Antibody Fv variants against a Methanobacteriaceae plasmid stabilization protein

The binder covered a patch of beta strands and adjoining loops on a plasmid stabilization protein from Methanobacteriaceae. On this surface, aromatic and other nonpolar side chains lay among lysines, glutamates and an arginine. All structures and binding effects described here were predicted by computation, and none was measured in a laboratory.

Target sequence: MNYKLFEHDKAKKFFKKHEKNKKLLLRINKEYKNILKNPFNSAYKELNSVKCPKCHRARVGNYRIIFYISERKGFIEIIDIIPRKDDYKLF

Starting Fv: VH: QVQLVQSGAEVKKPGASVKVSCKGSGYTFKDSEMHWVRQAPGQRLEWIGEIYIQFDITKYNQKFKGRVTLTVDISASTAYMELSSLRSEDTAVYYCARKHPWSAEQIWGQGTLVTVSS VL: DVVMTQSPLSLPVTPGEPASISCRSSQSLLRRTGSNELNWYLQKPGQSPQLLIYGASNRFSGVPDRFSGSGSGTDFTLKISRVEAEDVGVYYCMQSTHAPPTFGQGTKVEIK

The two are predicted to dock like this:
């Protein structure tokens, strides 16, 4: 796949906030690589979100990676990393 | 509130260049895309290009074959479109449009008439 | 480039009557994620374009319920259930599934 990955500020802040939890951050980075390999994996469900109608989520432990696929531009954009219990419809 | 204000109308001769400005306000400038679209008299809208401001990534319509340059001045919240080697068929209203990357939100500028006359 | 073809190009209407505009693309606009990147715009006389419908069928914020979009793949339709005088102008479909984004020819809606 020829996609390039870009992190938005909320995702960068997540890494800073959890910088002491190296095990978690390695798992997040591994999932970034999985997303790059196959962003269209059926496990990456859409968010039913008015504010991000084409966003997808990837599960990592107690967290979700929220990402957007810009097929026309060849980008994958990591928007946020949030606890799984949060209702993303409020996003 | 959220708005885009474009520079005023321009009259140019063939072979010259034009630089249209688009100043944004009421939103976080770097968190968006700036698109440029033109409309020649009586013709359909035509996409010129886009700049994804935060990442400084530009994409251009190949029709313009390197005649267009899109830039931004983040500190001034202003985007620019420069079109060189002007021809009479470049006579059009030029629009900037701010678009949110992953939502439907978008705002259009008022348009800038560029007239190229020989 | 993907060619967008609108029909009709001119649509005189009487206020209160329905209107329907067709848009056909030369290539499927369906993304691998299942969405169609097809927008409808209205350009009122002397104004910039304004978004009405995105993703083929979703009304943009503040757009009246009388506007609806439908279709998938290559065939799309904009319907106005009861045309009002303020609805006059040129309607454009636009695809952004494929680079470059491209617009239809426009459909001029006017009161007869």
């Amino acid at each position: 796949m020829n996609y390039k990955l870009f992190e938005h500020d909320k995702a960068k802040k997540f890494f800073k906030k959890h910088e002491k939890n190296k095990k978690l951050l390695l798992r997040i980075n591994k999932e970034y690589k999985n997303i790059l390999k196959n962003p269209f994996n059926s496990a990456y469900k859409e968010l039913n979100s008015v504010k991000c109608p084409k966003c997808h989520r990837a599960r990592v432990g107690n967290y979700r990676i929220i990402f957007y696929i810009s097929e026309r531009k060849g980008f994958i954009e990591i928007i946020d990393i949030i606890p799984r219990k949060d209702d993303y419809k409020l996003f | 509130q959220v708005q885009l204000v474009q520079s005023g109308a321009e009259v140019k001769k063939p072979g010259a260049s034009v630089k249209v400005s688009c100043k944004g306000s009421g939103y976080t400038f770097k968190d968006s895309e700036m698109h440029w679209v033109r409309q020649a008299p009586g013709q359909r809208l035509e996409w010129i290009g886009e700049i994804y401001i935060q990442f400084d990534i530009t994409k251009y319509n190949q029709k313009f074959k390197g005649r267009v340059t899109l830039t931004v001045d983040i500190s001034a919240s202003t985007a620019y479109m420069e079109l060189s080697s002007l021809r009479s068929e470049d006579t059009a209203v030029y629009y900037c449009a701010r678009k949110h990357p992953w939502s439907a939100e978008q705002i259009w500028g008022q348009g800038t008439l560029v007239t190229v006359s020989s | 480039d993907v060619v967008m073809t609108q029909s009709p190009l001119s649509l005189p209407v009487t206020p209160g009557e329905p209107a329907s505009i067709s848009c056909r693309s030369s290539q499927s606009l369906l993304r691998r994620t299942g969405s169609n990147e097809l927008n409808w715009y209205l350009q009122k006389p002397g104004q910039s374009p304004q978004l009405l419908i995105y993703g083929a069928s979703n009304r943009f914020s503040g757009v009246p319920d009388r506007f609806s979009g439908s279709g998938s793949g290559t065939d799309f339709t904009l319907k106005i259930s009861r045309v009002e005088a303020e609805d006059v102008g040129v309607y454009y479909c636009m695809q952004s599934t494929h680079a470059p984004p491209t617009f239809g020819q426009g459909t001029k809606v006017e009161i007869k």

Numbering runs sequentially along each chain, without an antibody numbering scheme. Binder residues are marked VH or VL, and unmarked residues belong to the target. Each design was made from and compared with the parent sequence, meaning the best one up to that point.

The first design changed VH tyrosine 52 to lysine and VL threonine 33 to leucine. The tyrosine had hydrogen-bonded to His8 and Glu77 and rested against Phe75, while the threonine had touched Phe40 and His56. The pair was predicted to impair binding severely and was dropped. No reliable binding arrangement emerged, so the damage could not be assigned to either change.

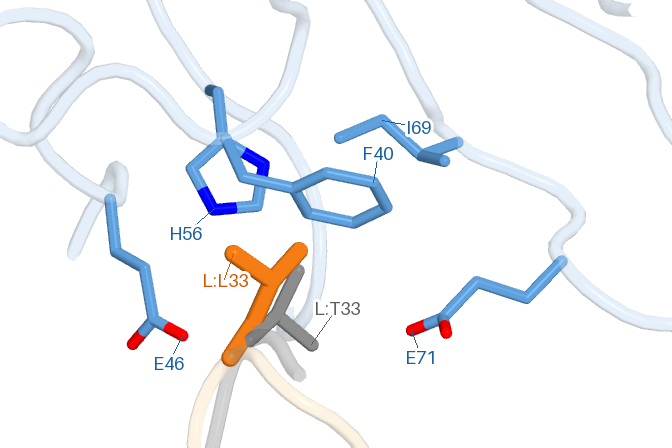
VL threonine 33 to leucine, laid onto the parent pose near Phe40 and His56, with the old side chain gray, the new one orange and target residues blue. In every panel, a dashed line is a polar contact in that particular model; the discussion ignores those that don't recur across predictions.

Changing VH tyrosine 52 to glutamate replaced the same ring beside His8, Phe75 and Glu77. Predicted binding was about the same, and the tyrosine stayed. The glutamate formed a salt bridge with Lys73, as did VH Glu50, but it also lay near the negative Glu77. The added attraction may have offset both that repulsion and the lost ring contacts.

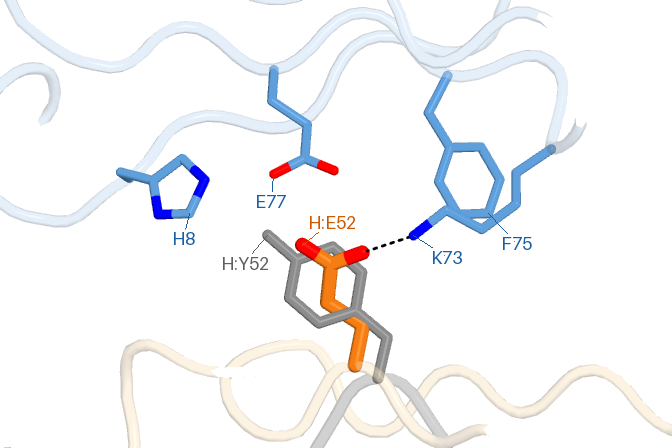
VH tyrosine 52 to glutamate, with His8, Lys73, Phe75 and Glu77.

In CDR-L1, VL arginine 32 to glutamate reversed the charge of a residue that had leaned on Phe40 and made a backbone hydrogen bond to Glu71. This was predicted to impair binding and was not kept. The Fv adopted a different pose, in which the glutamate met Tyr68, Phe75 and Lys73. Repulsion from Glu71 may have disfavored the original arrangement.

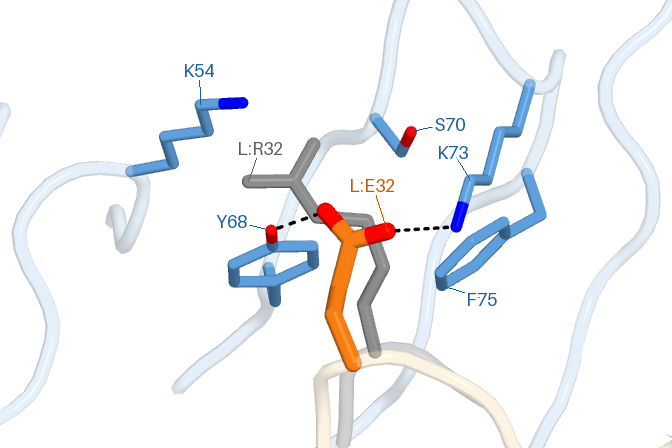
VL arginine 32 to glutamate, with the old binder laid onto the new pose near Tyr68, Lys73 and Phe75.

Its neighbor, which had packed against Glu71 and formed a salt bridge with it, was changed from VL arginine 31 to lysine. The prediction showed little difference in binding, and the parent sequence stood. Lysine kept the packing without the salt bridge, while VL Thr33 gained a backbone hydrogen bond to Glu71. The bridge therefore seemed dispensable.

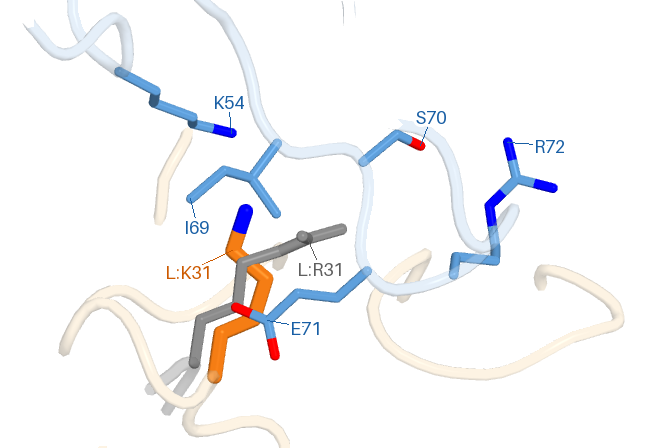
VL arginine 31 to lysine, with Lys54, Ile69, Glu71 and Arg72.

The next design changed VH glutamate 50 to tryptophan, at a CDR-H2 position that had formed a salt bridge with Arg72. It was predicted to impair binding greatly and was set aside. The complex could not be modelled with confidence. Plausibly, the bulky ring both deprived Arg72 of a charge partner and crowded its loop.

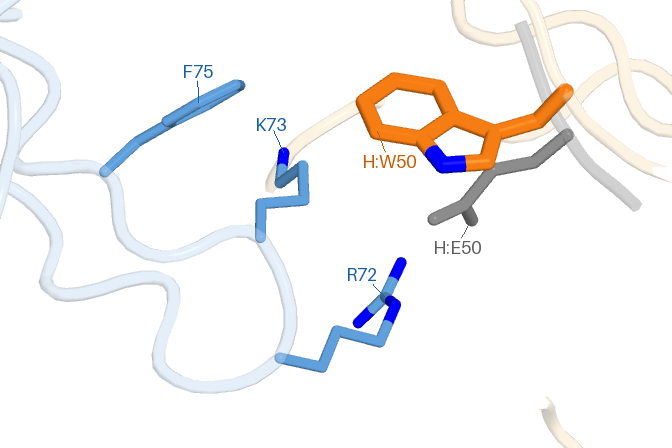
VH glutamate 50 to tryptophan, with Arg72, Lys73 and Phe75.

In CDR-L3, VL alanine 99 to aspartate replaced a small side chain that had rested against Arg72. The change was predicted to improve binding greatly and entered the parent sequence. Aspartate preserved the contact and added a salt bridge to Arg72, the likely source of the gain. Elsewhere, VH Glu50 paired with Lys73 and VH Phe55 reached Glu77, while VH Tyr52 and VH Phe55 lost contact with His8.

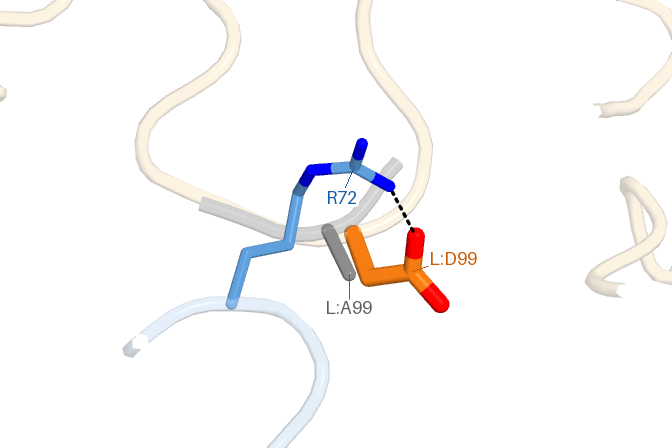
VL alanine 99 to aspartate, beside Arg72.

In the same loop, VL threonine 97 to tryptophan enlarged a residue that had only grazed Arg72. Binding was predicted to be impaired, so threonine was retained. The indole settled against Glu71, but VL Arg31 lost its packing there and VL Arg32 lost its backbone hydrogen bond. The ring appeared to compete with CDR-L1 for the same target residue.

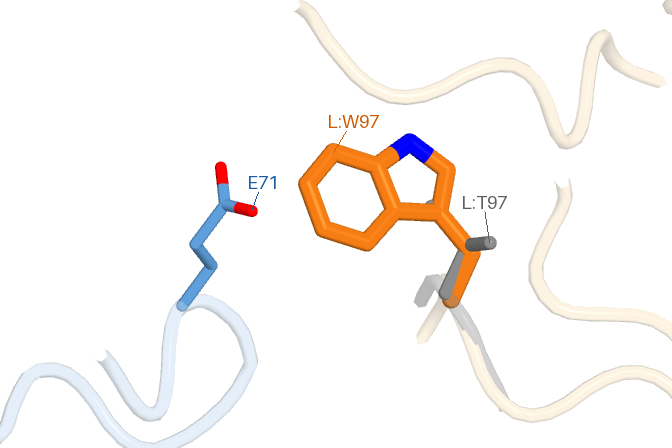
VL threonine 97 to tryptophan, beside Glu71.

VH tryptophan 102 to phenylalanine altered the CDR-H3 residue that had nestled among Cys52, Cys55, Tyr68 and Ile79. This design was predicted to impair binding and was discarded. Phenylalanine touched His8 and kept three of those partners but lost Cys55, and VH Phe55 came away from Glu77. A smaller ring with no polar group probably fitted this pocket less well.

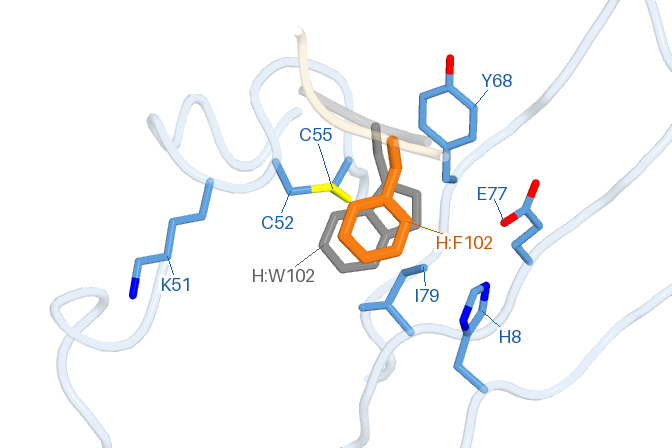
VH tryptophan 102 to phenylalanine, with His8, Cys52, Cys55, Tyr68 and Ile79.

Another design combined VH phenylalanine 55 to tyrosine with VL arginine 31 to leucine. The phenylalanine had lain against Phe6, Glu7 and Glu77. The arginine had paired with Glu71 and hydrogen-bonded to the Ile69 backbone, while sitting near the positive Lys54. Together the changes were predicted to improve binding, and both were carried forward.

The tyrosine kept the ring contacts and added hydrogen bonds to Glu77 and the backbone of Glu7 and His8. The leucine still touched Glu71, giving up the arginine's polar bonds but removing a like charge near Lys54. Either change could have helped, and neither was tested alone.

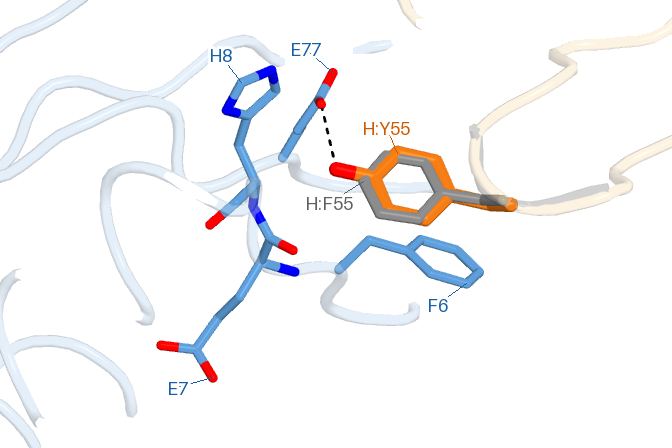
VH phenylalanine 55 to tyrosine, with Phe6, Glu7, His8 and Glu77.

VL asparagine 36 to histidine concerned a CDR-L1 position with no lasting contact with the target. It left predicted binding essentially unchanged and was not adopted. Histidine made no consistent contact either, which probably explained the lack of effect.

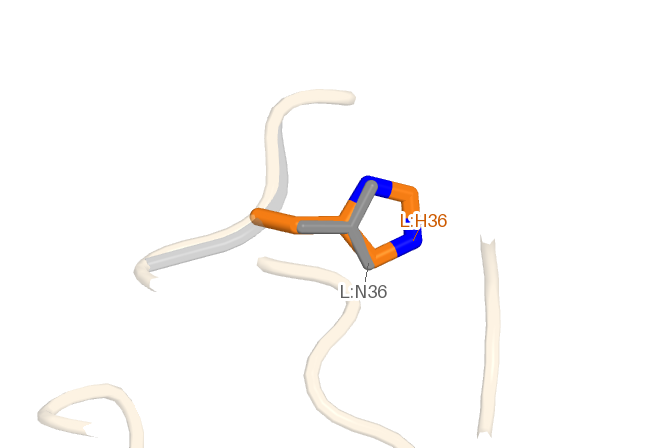
VL asparagine 36 to histidine, with no target residue close enough to be drawn.

VH tryptophan 102 to tyrosine returned to the pocket, where the indole by then also touched His8 and Glu77 and hydrogen-bonded to the latter. Binding was predicted to hold about level, and tryptophan stayed. Tyrosine lost those additional contacts, and VH Gln54 lost a hydrogen bond to Asp9. Unlike phenylalanine, however, tyrosine reached all of Cys52, Cys55, Tyr68 and Ile79, suggesting that covering this group was what mattered.

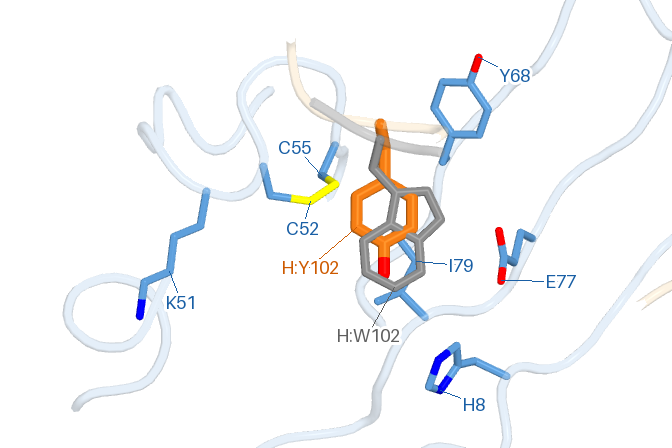
VH tryptophan 102 to tyrosine, with Cys52, Cys55, Tyr68, Glu77 and Ile79.

VH tryptophan 102 to asparagine was then paired with VL leucine 31 to histidine, replacing the ring in that pocket and the side chain resting on Glu71. The combination was predicted to impair binding sharply, and neither change was kept. Asparagine touched Cys52, Cys55 and Tyr68 but missed His8, Glu77 and Ile79. Histidine hydrogen-bonded to Glu71 and VL Arg32 gained a salt bridge there, yet VL Arg32, VL Thr33 and VL Ser96 lost their backbone hydrogen bonds to Glu71 or Arg72. An underfilled pocket and a disturbed VL contact may both have contributed.

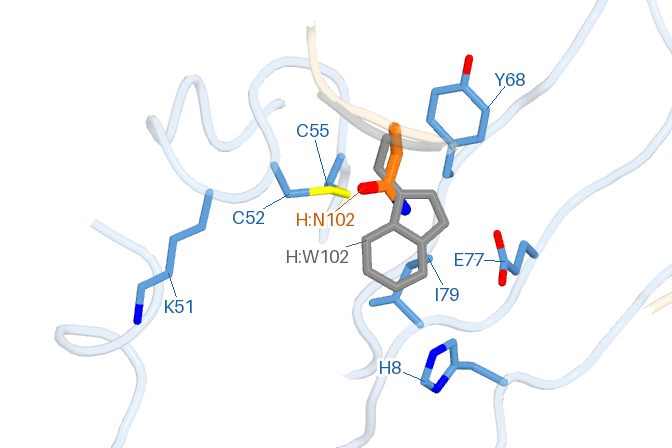
VH tryptophan 102 to asparagine, with Cys52, Cys55, Tyr68, Glu77 and Ile79.

At the start of CDR-H3, VH lysine 99 to valine replaced a residue that had made no stable contact with the target. It was predicted to improve binding, and this design became the parent sequence. Valine did not engage the target either, but VH Pro101 now met Tyr68, VH Trp102 formed a backbone-to-backbone hydrogen bond with Lys54, and VL Thr33 touched His56. VH Asp31 lost a hydrogen bond to His8, and VH Trp102 lost its packing against Glu77. The benefit was presumably indirect, perhaps because the branched valine favored a better-fitting loop shape.

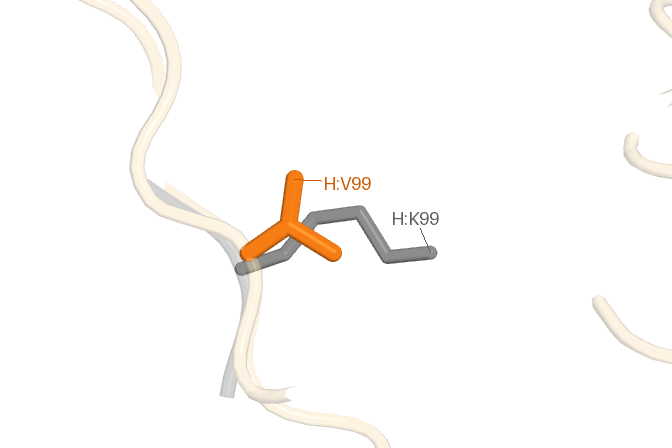
VH lysine 99 to valine, with no target residue near enough to be shown.

VL arginine 32 to asparagine came together with VL aspartate 99 to glutamate. The arginine had contacted Phe40 and Glu71, and the aspartate had paired with Arg72. No clear shift in binding was predicted, so the parent sequence remained. Both replacements preserved those contacts, and asparagine added a hydrogen bond to Glu71. Arg72 seemed to accept either acid, at least in this combination.

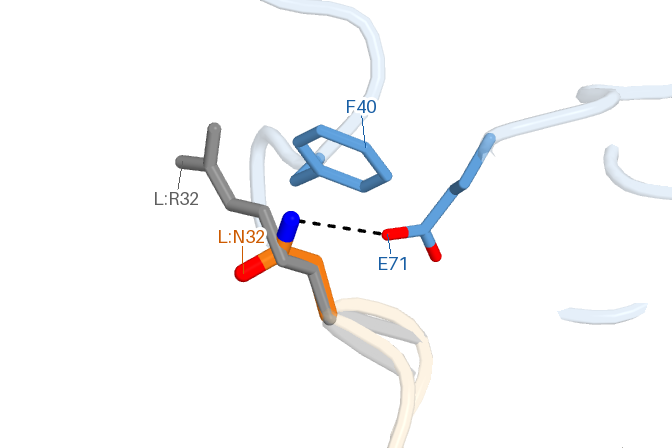
VL arginine 32 to asparagine, with Phe40 and Glu71.

VL arginine 32 to valine put a short nonpolar side chain where arginine had lain against Phe40 and Glu71. This was predicted neither to improve nor to impair binding appreciably, and it was not carried forward. Valine kept both contacts and the backbone hydrogen bond to Glu71, none of which apparently needed a positive charge.

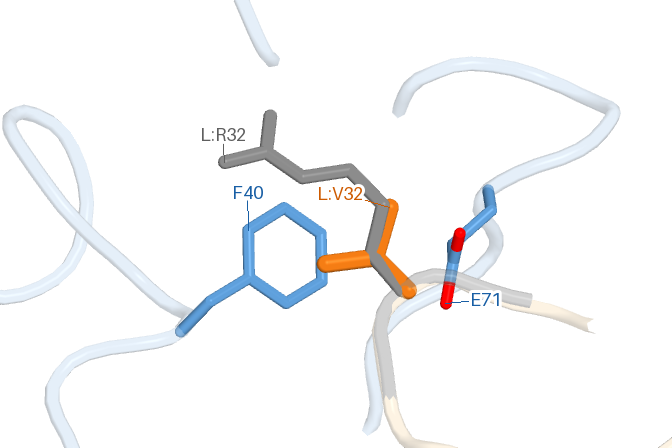
VL arginine 32 to valine, with Phe40 and Glu71.

VL arginine 32 to lysine conserved the charge at that same contact with Phe40 and Glu71. Predicted binding was again comparable, and arginine stayed. Lysine reproduced the packing and the backbone bond, while VL Tyr54 picked up a contact with Pro53. The position seemed to rely on interactions that several side chains could support.

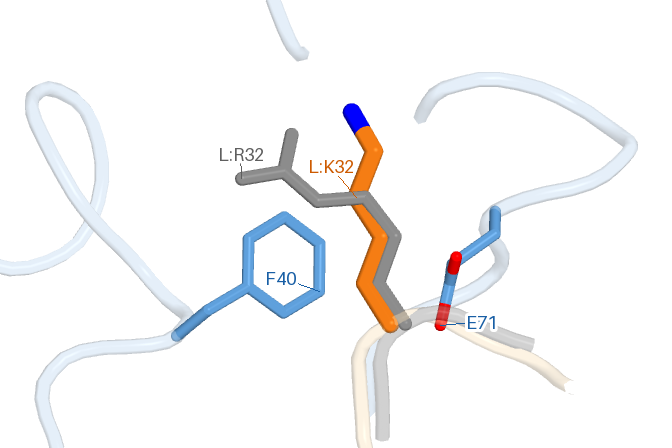
VL arginine 32 to lysine, with Phe40 and Glu71.

VH glutamate 50 to aspartate shortened the acid that had formed salt bridges with Arg72 and Lys73 and packed against the latter. The change was predicted to leave binding much as it was, and glutamate was retained. Aspartate kept both bridges without the packing. VH Ile57 gained packing and a backbone hydrogen bond with Lys73, while VL Ser96 lost its bond to Arg72. Charge appeared to matter more here than length.

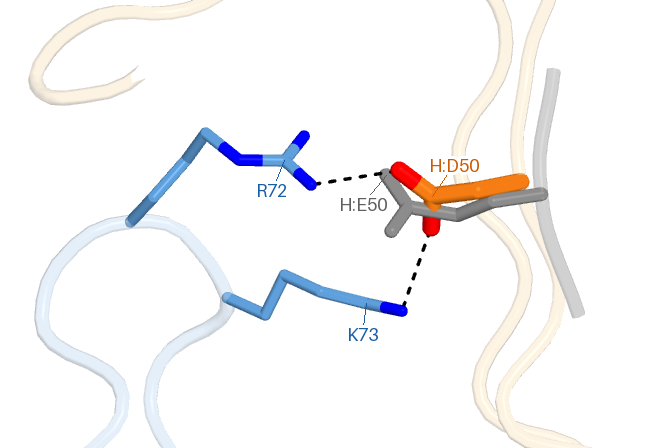
VH glutamate 50 to aspartate, with Arg72 and Lys73.

The best design overall carried VH phenylalanine 55 to tyrosine, VH lysine 99 to valine, VL arginine 31 to leucine and VL alanine 99 to aspartate. Together these were predicted to improve binding greatly over the starting Fv, and the interface was modelled with confidence.

Best design: VH: QVQLVQSGAEVKKPGASVKVSCKGSGYTFKDSEMHWVRQAPGQRLEWIGEIYIQYDITKYNQKFKGRVTLTVDISASTAYMELSSLRSEDTAVYYCARVHPWSAEQIWGQGTLVTVSS VL: DVVMTQSPLSLPVTPGEPASISCRSSQSLLLRTGSNELNWYLQKPGQSPQLLIYGASNRFSGVPDRFSGSGSGTDFTLKISRVEAEDVGVYYCMQSTHDPPTFGQGTKVEIK

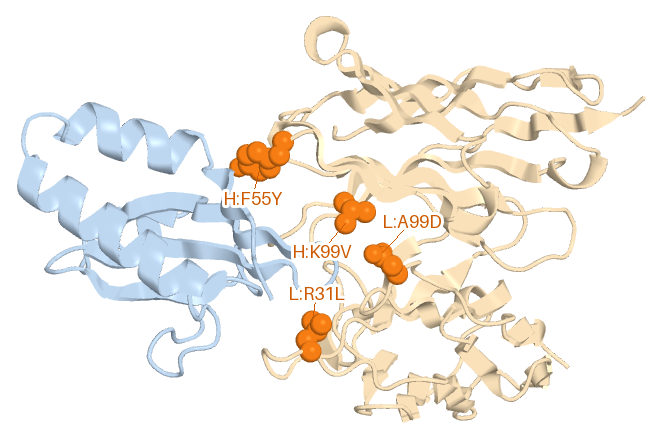
The whole final complex, with the target pale blue, the binder pale orange and the side chains that differ from the start as orange spheres.

The predictions favored a binder that met the target's basic loop residues with acids. VH Glu50 and VL Asp99 held Arg72, VH Glu33 and VH Glu50 held Lys73, and VL Glu37 paired with Lys54. Either aspartate or glutamate appeared to serve at VH 50 and VL 99. The pocket formed by Cys52, Cys55, Tyr68 and Ile79 favored tryptophan or tyrosine at VH 102, with valine preferred to lysine at VH 99 in the same loop.

Along the strands, VH Tyr52, VH Tyr55 and VH Ile57 covered Phe6 and Phe75, and both tyrosines hydrogen-bonded to Glu77. Around Phe40 and Glu71, packing and backbone hydrogen bonds from VL 31 to 33 seemed more important than positive charge. The predictions argued against glutamate at VL 32, tryptophan at VH 50 or VL 97, and phenylalanine at VH 102. They also disfavored lysine at VH 52 with leucine at VL 33, and asparagine at VH 102 with histidine at VL 31, although these were tested only as pairs.